The chemical problem at this site was how to cover exposed hydrophobic side chains while also satisfying the charged and polar groups around them. The target was a RING-type E3 ubiquitin transferase from Prymnesiales, possibly just one domain of it, and the binder was a helical minibinder of 91 residues. All structures and outcomes here were model predictions, so experiments could show different binding effects.

Target sequence: MGAQAEACKQRGNECFAKGKIEAAIEAYSEAICFAPSEAVYFTNRAQCHKKKAAWDAVVADCTSALSLDDASIKAHYLLGIALDSQGQHGQAASHLLRAIDLCKGKTISYRDDIQRAMLSARKRQWAVAHPVAAAHVGISEALVERLLRSHYEQSLGVGVA

Starting binder: SRDPVEEEYEEFKEKFEAGELNDVQVVQSLMSIASRILELAEEKLPEDEREEMMKEVIRFGKRVLDEGHNPKKQGGFVEELKRLVEEIVRK

Predicted structure:
């Protein structure tokens, strides 16, 4: 079964590289049928579903991958992206932070992408938790501009404030 | 004497009916047993029966991967897997 699973994975990789996403999903699904305990086949399938913005499918495949390998950097990363896209920004940030921690001492080509996604998820988490403060950001900028103008005028000795 | 795949299926079914498995565990159990049936088909069946059986099991597995996390669909997959286990054991 292992050799058949690896052949299916290679076919999936070729399809993915050509942009044939549905065919890649089919190939990775066959790989899983032959070797259902290999977390990498699930994360490869999740990557395909991410290309289609099929976030429920990404969550399902990443959750399966994590049940097999709870230290999978790719699974935590993709799960974080999917959860963030579904509005679960706190859970997303937690998975993305876990992915960053797992990168420690390793060379991971997408490490910076993970970090950016984590910061973005935290920012969205804050905005949802503080909708009134988030809505007033533009007003705060106007107040800062007025303060700076008043300070400049005082420096020249012509200010009225 | 019971085939090991039948024993694995019955142990899974008992846990499933008792509500002891979460959705990920249900999917993983279904896929594990399906993979075991693929191994048995490769080992035991002549080429024409083998290819037909393996295609059927792969189709089942793909549907489980796509829909098996939905609790409403799980019972149907459990019953379908029972038929596949009975089929491979009979051969």
């Amino acid at each position: 079964m292992g050799a058949q699973a690896e052949a299916c994975k290679q076919r999936g990789n070729e399809c993915f590289a050509k942009g044939k996403i549905e065919a890649a999903i089919e190939a990775y699904s066959e790989a899983i049928c032959f070797a259902p305990s290999e977390a990498v086949y699930f994360t490869n399938r999740a990557q395909c579903h991410k290309k289609k913005a099929a976030w429920d499918a990404v969550v399902a495949d990443c959750t399966s991958a994590l049940s097999l390998d709870d230290a999978s950097i790719k699974a935590h990363y993709l799960l974080g992206i999917a959860l963030d896209s579904q509005g679960q920004h706190g859970q997303a940030a937690s998975h993305l932070l876990r992915a960053i921690d797992l990168c420690k001492g390793k060379t991971i080509s997408y490490r910076d992408d993970i970090q950016r996604a984590m910061l973005s998820a935290r920012k969205r988490q804050w905005a949802v938790a503080h909708p009134v403060a988030a809505a007033h950001v533009g007003i705060s900028e106007a107040l800062v501009e007025r303060l700076l103008r008043s300070h400049y005028e005082q420096s020249l000795g012509v200010g009225v404030a | 004497s019971r085939d090991p795949v039948e024993e694995e299926y019955e142990e899974f079914k008992e846990k499933f009916e008792a509500g002891e498995l979460n959705d990920v565990q249900v999917v993983q159990s279904l896929m594990s047993i399906a993979s075991r049936i693929l191994e048995l088909a490769e080992e035991k069946l002549p080429e024409d029966e083998r290819e037909e059986m393996m295609k059927e099991v792969i189709r089942f597995g793909k549907r489980v991967l796509d829909e098996g996390h939905n609790p409403k669909k799980q019972g149907g997959f459990v019953e379908e897997l029972k038929r596949l286990v009975e089929e491979i054991v009979r051969k």

The starting design met the target mainly through its second and third helices. Nonpolar side chains lay against target Ile32, Cys33 and Phe34, while binder Lys62 formed salt bridges to target Glu26 and Glu30, and binder Asp66 to target Arg45. Each round made edits to the running best and was compared with it.

Round 1 tried Val24→Leu and Leu38→Ala, both in the binder's second helix, and the pair was predicted to destabilize the complex severely. Val24 had rested on target Thr63, and Leu38 on target Met1, Cys33 and Phe34. The variant could not be placed reliably, so its new contacts were unknown. Alanine probably left the hydrophobic patch underfilled, though the longer side chain at 24 may also have mattered.

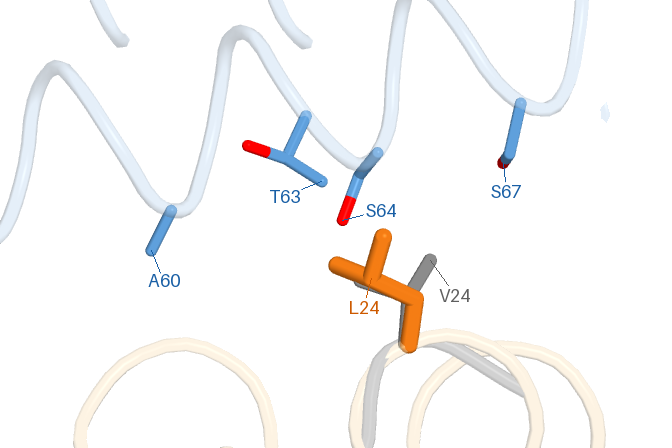
Val24→Leu overlaid on the earlier pose near target Thr63 and Ser64, with the old side chain gray, the new one orange and target residues blue. These views use one predicted model apiece and draw its polar contacts as dashes; the text follows the consensus of the predictions, so the two can differ.

Round 2 combined Ser35→Met with His69→Val and was strongly disfavored by the calculation. Ser35, in the second helix, had hydrogen-bonded to the backbone of target Phe34 and touched Pro36, while His69, in a binder loop, had leaned on target Ala60. No clear binding arrangement emerged. Methionine may have needed more room than serine, and it offered no hydroxyl for the backbone.

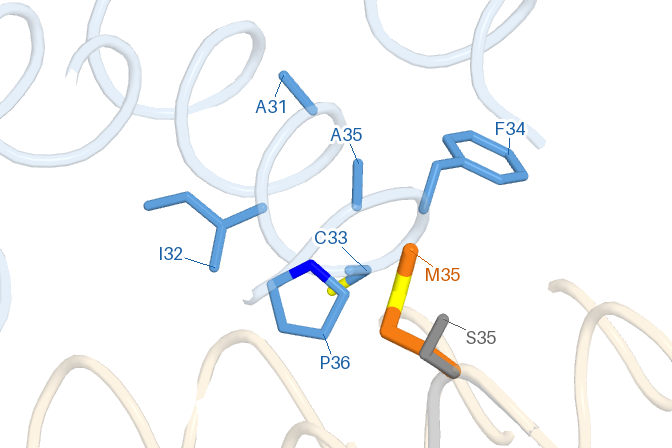
Ser35→Met overlaid on the earlier pose beside target Phe34 and Pro36.

With Met54→Phe and Leu65→Val in round 3, the modelled interaction got much weaker. Both sat in the binder's third helix, Met54 against target Phe34 and Leu65 against target Ser29, Ile32 and Phe42. The new geometry was uncertain, but valine has less reach than leucine, and a rigid ring may have fitted less readily than flexible methionine.

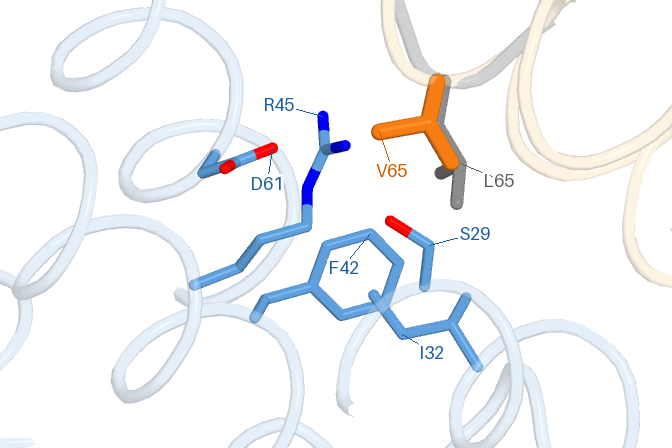
Leu65→Val overlaid on the earlier pose near target Ser29, Ile32 and Phe42.

Round 4 introduced Val24→Glu and Met31→Glu, which together were predicted to be very harmful. Met31, in the second helix, had covered target Ile32 and Cys33, and Val24 had met target Thr63. No dependable pose remained. Burying a carboxylate without a partner is costly, which plausibly counted against charge at these positions.

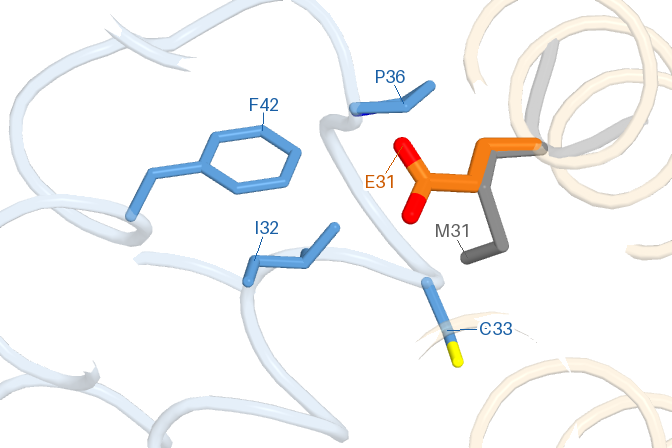
Met31→Glu overlaid on the earlier pose near target Ile32 and Cys33.

Ser35→Ile and Asp66→Gln, in round 5, gave what was expected to be a far weaker binder. Its placement was unresolved, but isoleucine could not reproduce serine's hydrogen bond to target Phe34, and neutral glutamine could not keep the salt bridge to target Arg45. Either loss might have been responsible.

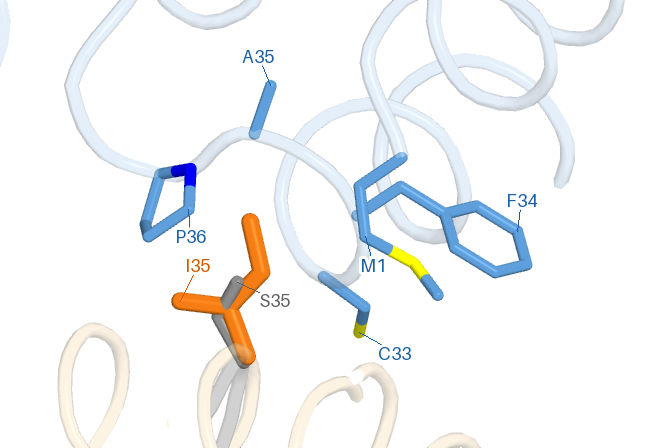
Ser35→Ile overlaid on the earlier pose beside target Phe34 and Pro36.

Round 6 paired Glu14→Arg with His69→Gln and was predicted to stabilize the complex. Gln69 kept histidine's contact with target Ala60 and added hydrogen bonds to that residue's backbone and to target Ser64. Binder Leu65 also came to lie against target Arg45. Position 14, in the first helix, had no lasting target contact before or after. Glutamine's flexible amide was therefore the likelier explanation, although it was never tested alone. Both edits entered the running best.

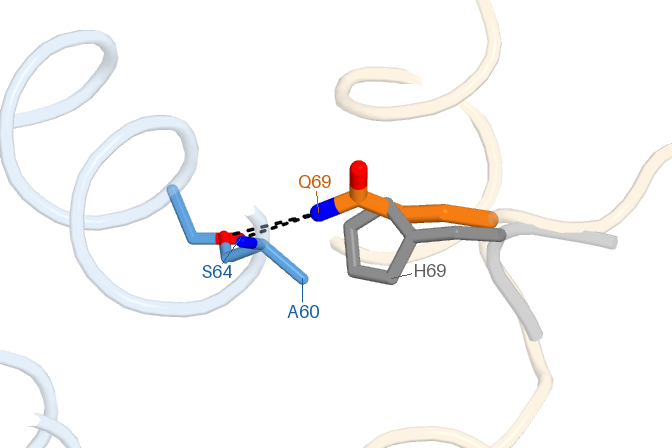
His69→Gln with target Ala60 and Ser64.

In round 7, Leu38→Phe and Glu39→Asp made the modelled interaction far weaker. In the running best, Leu38 touched target Cys33 and Phe34, and its helical neighbor Glu39 touched target Met1. The variant had no trustworthy pose. The ring may have crowded the patch, while aspartate both shortens the side chain and is less comfortable in a helix.

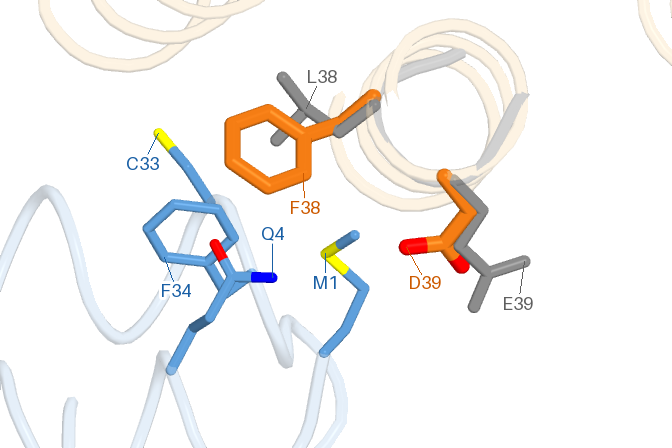
Leu38→Phe and Glu39→Asp overlaid on the earlier pose near target Met1, Cys33 and Phe34.

Round 8 brought Gln28→Leu and Glu39→Ala, a combination the calculation heavily disfavored. Gln28, in the second helix, had been touching target Leu68, so leucine might have seemed a natural match, yet the binder no longer settled into a definite position. Alanine may have fallen short of target Met1, but the old contacts did not really explain so large an effect.

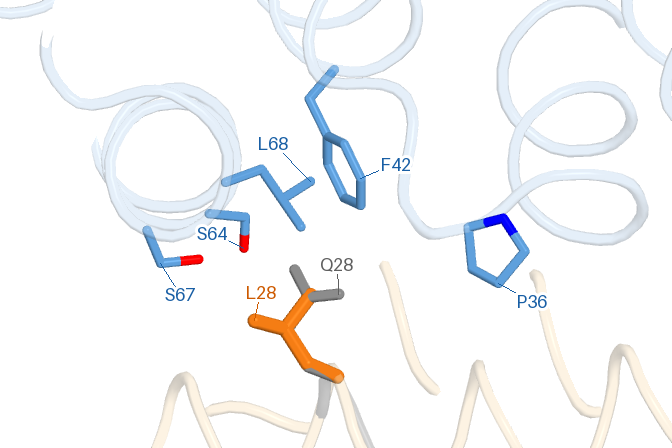
Gln28→Leu overlaid on the earlier pose near target Pro36, Ser67 and Leu68.

Ser35→Glu and Glu39→Asn followed in round 9 and were predicted to destabilize the complex greatly. Without a reliable structure, the reason could only be inferred. Glutamate put bulk and negative charge where a small hydroxyl had met the backbone of target Phe34, and asparagine offered less length to lay against target Met1.

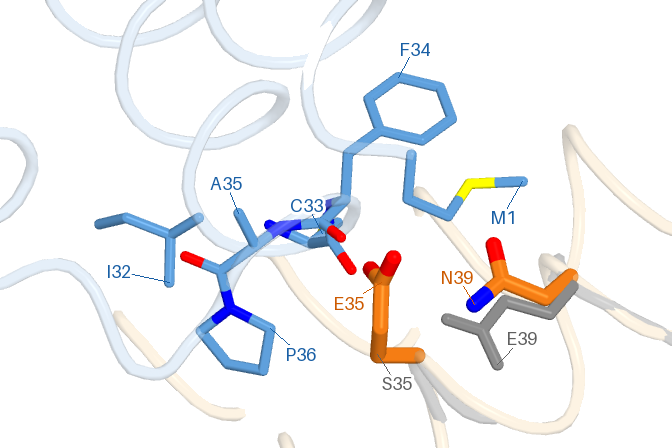
Ser35→Glu and Glu39→Asn overlaid on the earlier pose near target Met1, Phe34 and Pro36.

Round 10 tested Glu8→Gln and Lys72→Ser, and the pair was predicted to be helpful. These positions, in the binder's first and fourth helices, made no persistent target contact in either form. Elsewhere, binder Gln28 gained a hydrogen bond to the backbone of target Pro36, while Leu65 stopped resting against target Arg45. An indirect adjustment was possible, but the contacts did not show how either edit helped. Both were carried forward.

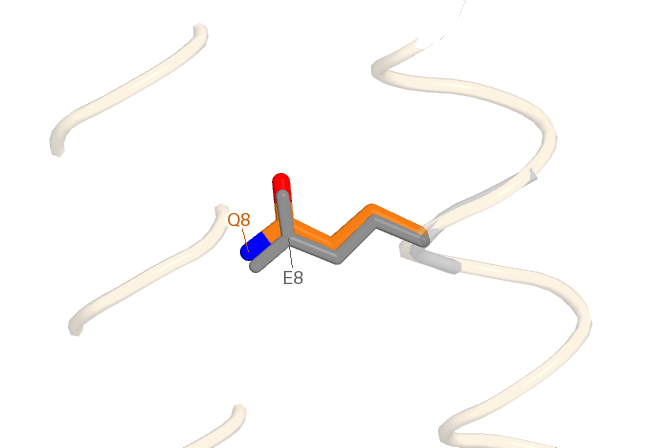
Glu8→Gln, with no target residue close enough to be drawn.

The round 11 variant, Gln28→Lys with Ser35→Val, was expected to be a much weaker binder. Both original side chains had hydrogen-bonded to the same stretch of target backbone, Gln28 at Pro36 and Ser35 at Phe34. The new contacts could not be established. Valine has no polar group, and lysine may have been a poor substitute for a neutral amide.

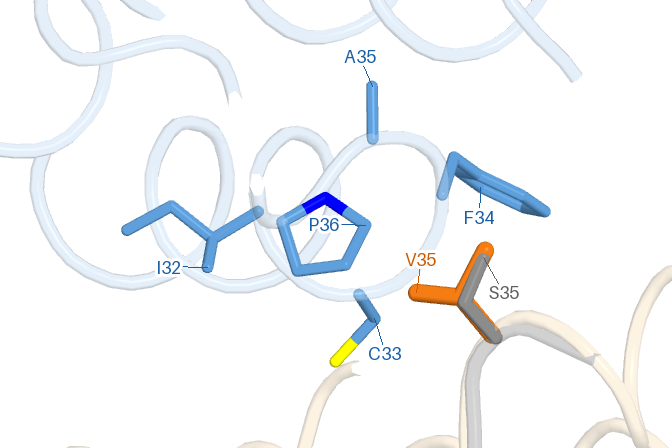
Ser35→Val overlaid on the earlier pose beside target Phe34 and Pro36.

For round 12, the edits were Ile58→Arg and Gln69→Lys, and the calculation went sharply against them. Ile58, in the third helix, had covered target Cys33 and Phe34, while Gln69 had bonded to target Ala60 and Ser64. The pose became indeterminate. Arginine probably brought charge into a nonpolar contact, and lysine, unlike glutamine, cannot accept a side-chain hydrogen bond.

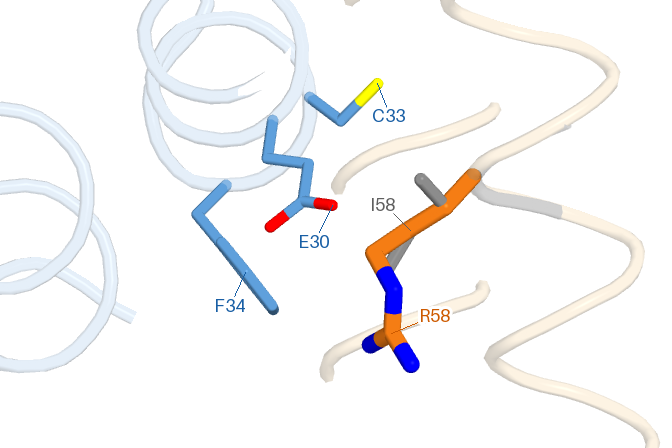
Ile58→Arg overlaid on the earlier pose near target Glu30, Cys33 and Phe34.

Round 13 made Met31→Ser and Leu65→Ile, with a large predicted loss of complex stability. Met31 and Leu65 had both touched target Ile32, from different binder helices, and no convincing arrangement replaced theirs. Serine gave up most of methionine's nonpolar surface. Isoleucine kept leucine's size but branches nearer the backbone, which may have spoiled the fit to target Phe42.

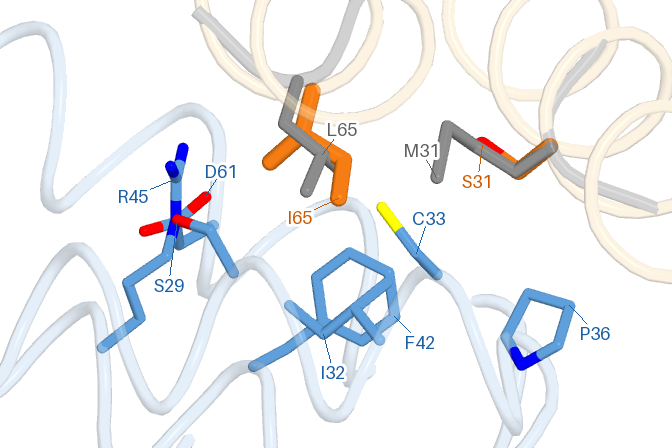
Leu65→Ile and Met31→Ser overlaid on the earlier pose near target Ile32, Cys33 and Phe42.

Gln28→Arg and Glu42→Lys were predicted to be highly harmful in round 14. Binder Glu42, in the second helix, had touched target Met1 and by this stage also hydrogen-bonded to target Gln4. The variant's position was unclear. Reversing that charge may have disrupted the pairing, and arginine may have been too long for Gln28's bond to target Pro36.

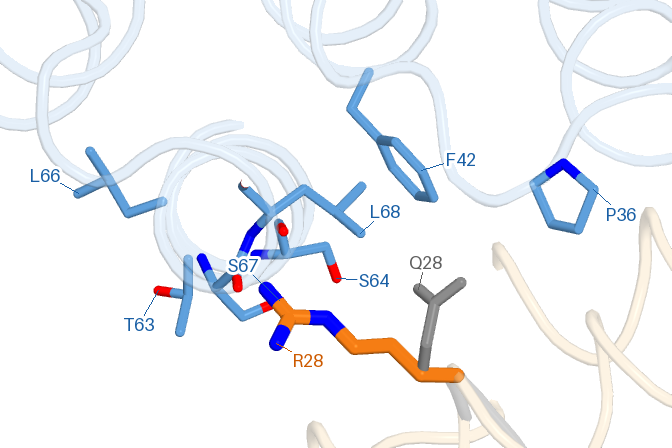
Gln28→Arg overlaid on the earlier pose near target Pro36, Ser67 and Leu68.

Round 15 put Leu38→Tyr alongside Glu42→Lys, and the modelled interaction weakened drastically. With no firm pose to inspect, a plausible reading was that tyrosine fitted poorly where leucine had nestled among target Met1, Cys33 and Phe34. However, this round shared Glu42→Lys with the previous one, so the charge reversal near target Gln4 could have accounted for both results.

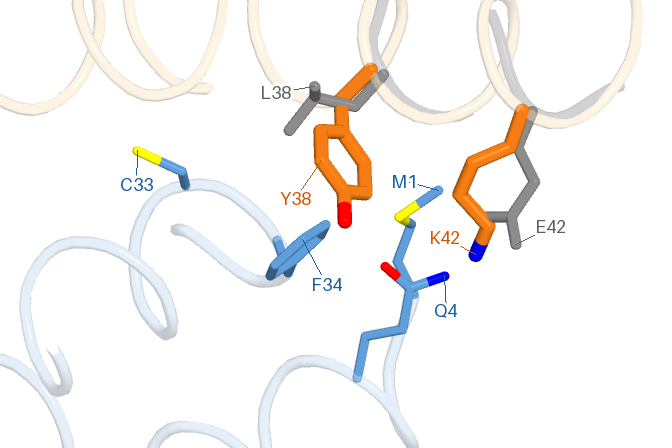
Leu38→Tyr and Glu42→Lys overlaid on the earlier pose near target Met1, Gln4 and Phe34.

In round 16, Met31→Val and Leu65→Met produced a design expected to bind far more weakly. Both replacements were hydrophobic, yet the contacts around target Ile32 gave way to an ill-defined pose. Shape probably mattered as well as greasiness, since valine lacks methionine's reach and methionine lacks leucine's branched tip.

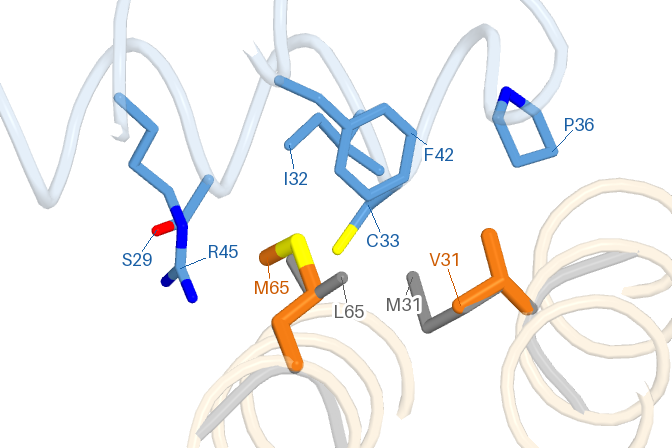
Leu65→Met and Met31→Val overlaid on the earlier pose near target Ile32, Cys33 and Phe42.

Round 17 tried Val24→Ile and Glu39→Gln, which the calculation disfavored. Ile24 still touched target Thr63, and Gln39 still touched target Met1. Binder Gln28, however, exchanged its hydrogen bond to the backbone of target Pro36 for one to target Ser67. That rearrangement may have been the cost, though it could not be assigned to either edit, and neither was kept.

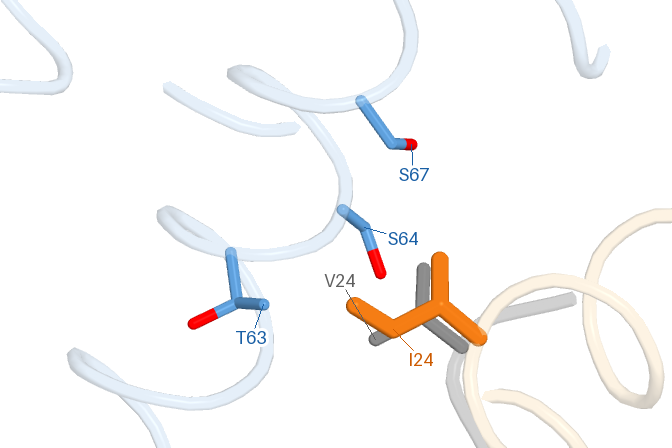
Val24→Ile with target Thr63, Ser64 and Ser67.

The best design overall was the one from round 10, carrying Glu8→Gln, Glu14→Arg, His69→Gln and Lys72→Ser. It was predicted to be a much stronger binder than the start, and its interface was modelled with confidence.

Final binder: SRDPVEEQYEEFKRKFEAGELNDVQVVQSLMSIASRILELAEEKLPEDEREEMMKEVIRFGKRVLDEGQNPSKQGGFVEELKRLVEEIVRK

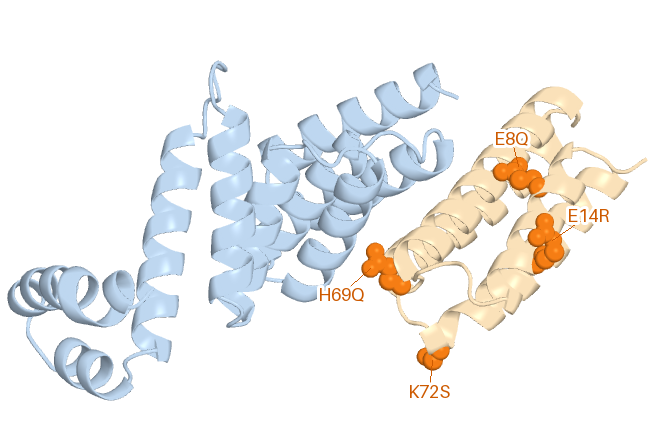
The final complex, with the target pale blue, the binder pale orange and side chains that differ from the start as orange spheres.

The predictions favored a closely fitted nonpolar center, with binder Met31, Leu38, Met54, Ile58 and Leu65 covering target Ile32, Cys33, Phe34 and Phe42, and a compact Val24 against target Thr63. Around it, they favored neutral hydrogen-bonding side chains: a small serine at binder position 35 for the Phe34 backbone, and glutamines at 28 for the Pro36 backbone and at 69 for Ala60 and Ser64. The preferred design also kept binder Glu39 and Glu42 by target Met1, with Glu42 reaching target Gln4, and retained the salt bridges from Asp66 to target Arg45 and from the unedited Lys62 to target Glu26 and Glu30.

The predictions argued against charging or shrinking the nonpolar center, putting aromatic rings at binder position 38, enlarging Ser35, and placing positive charges at 28, 42 or 69. Because every edit came with a partner, these remained tendencies of the tested pairs, with no single substitution's effect isolated.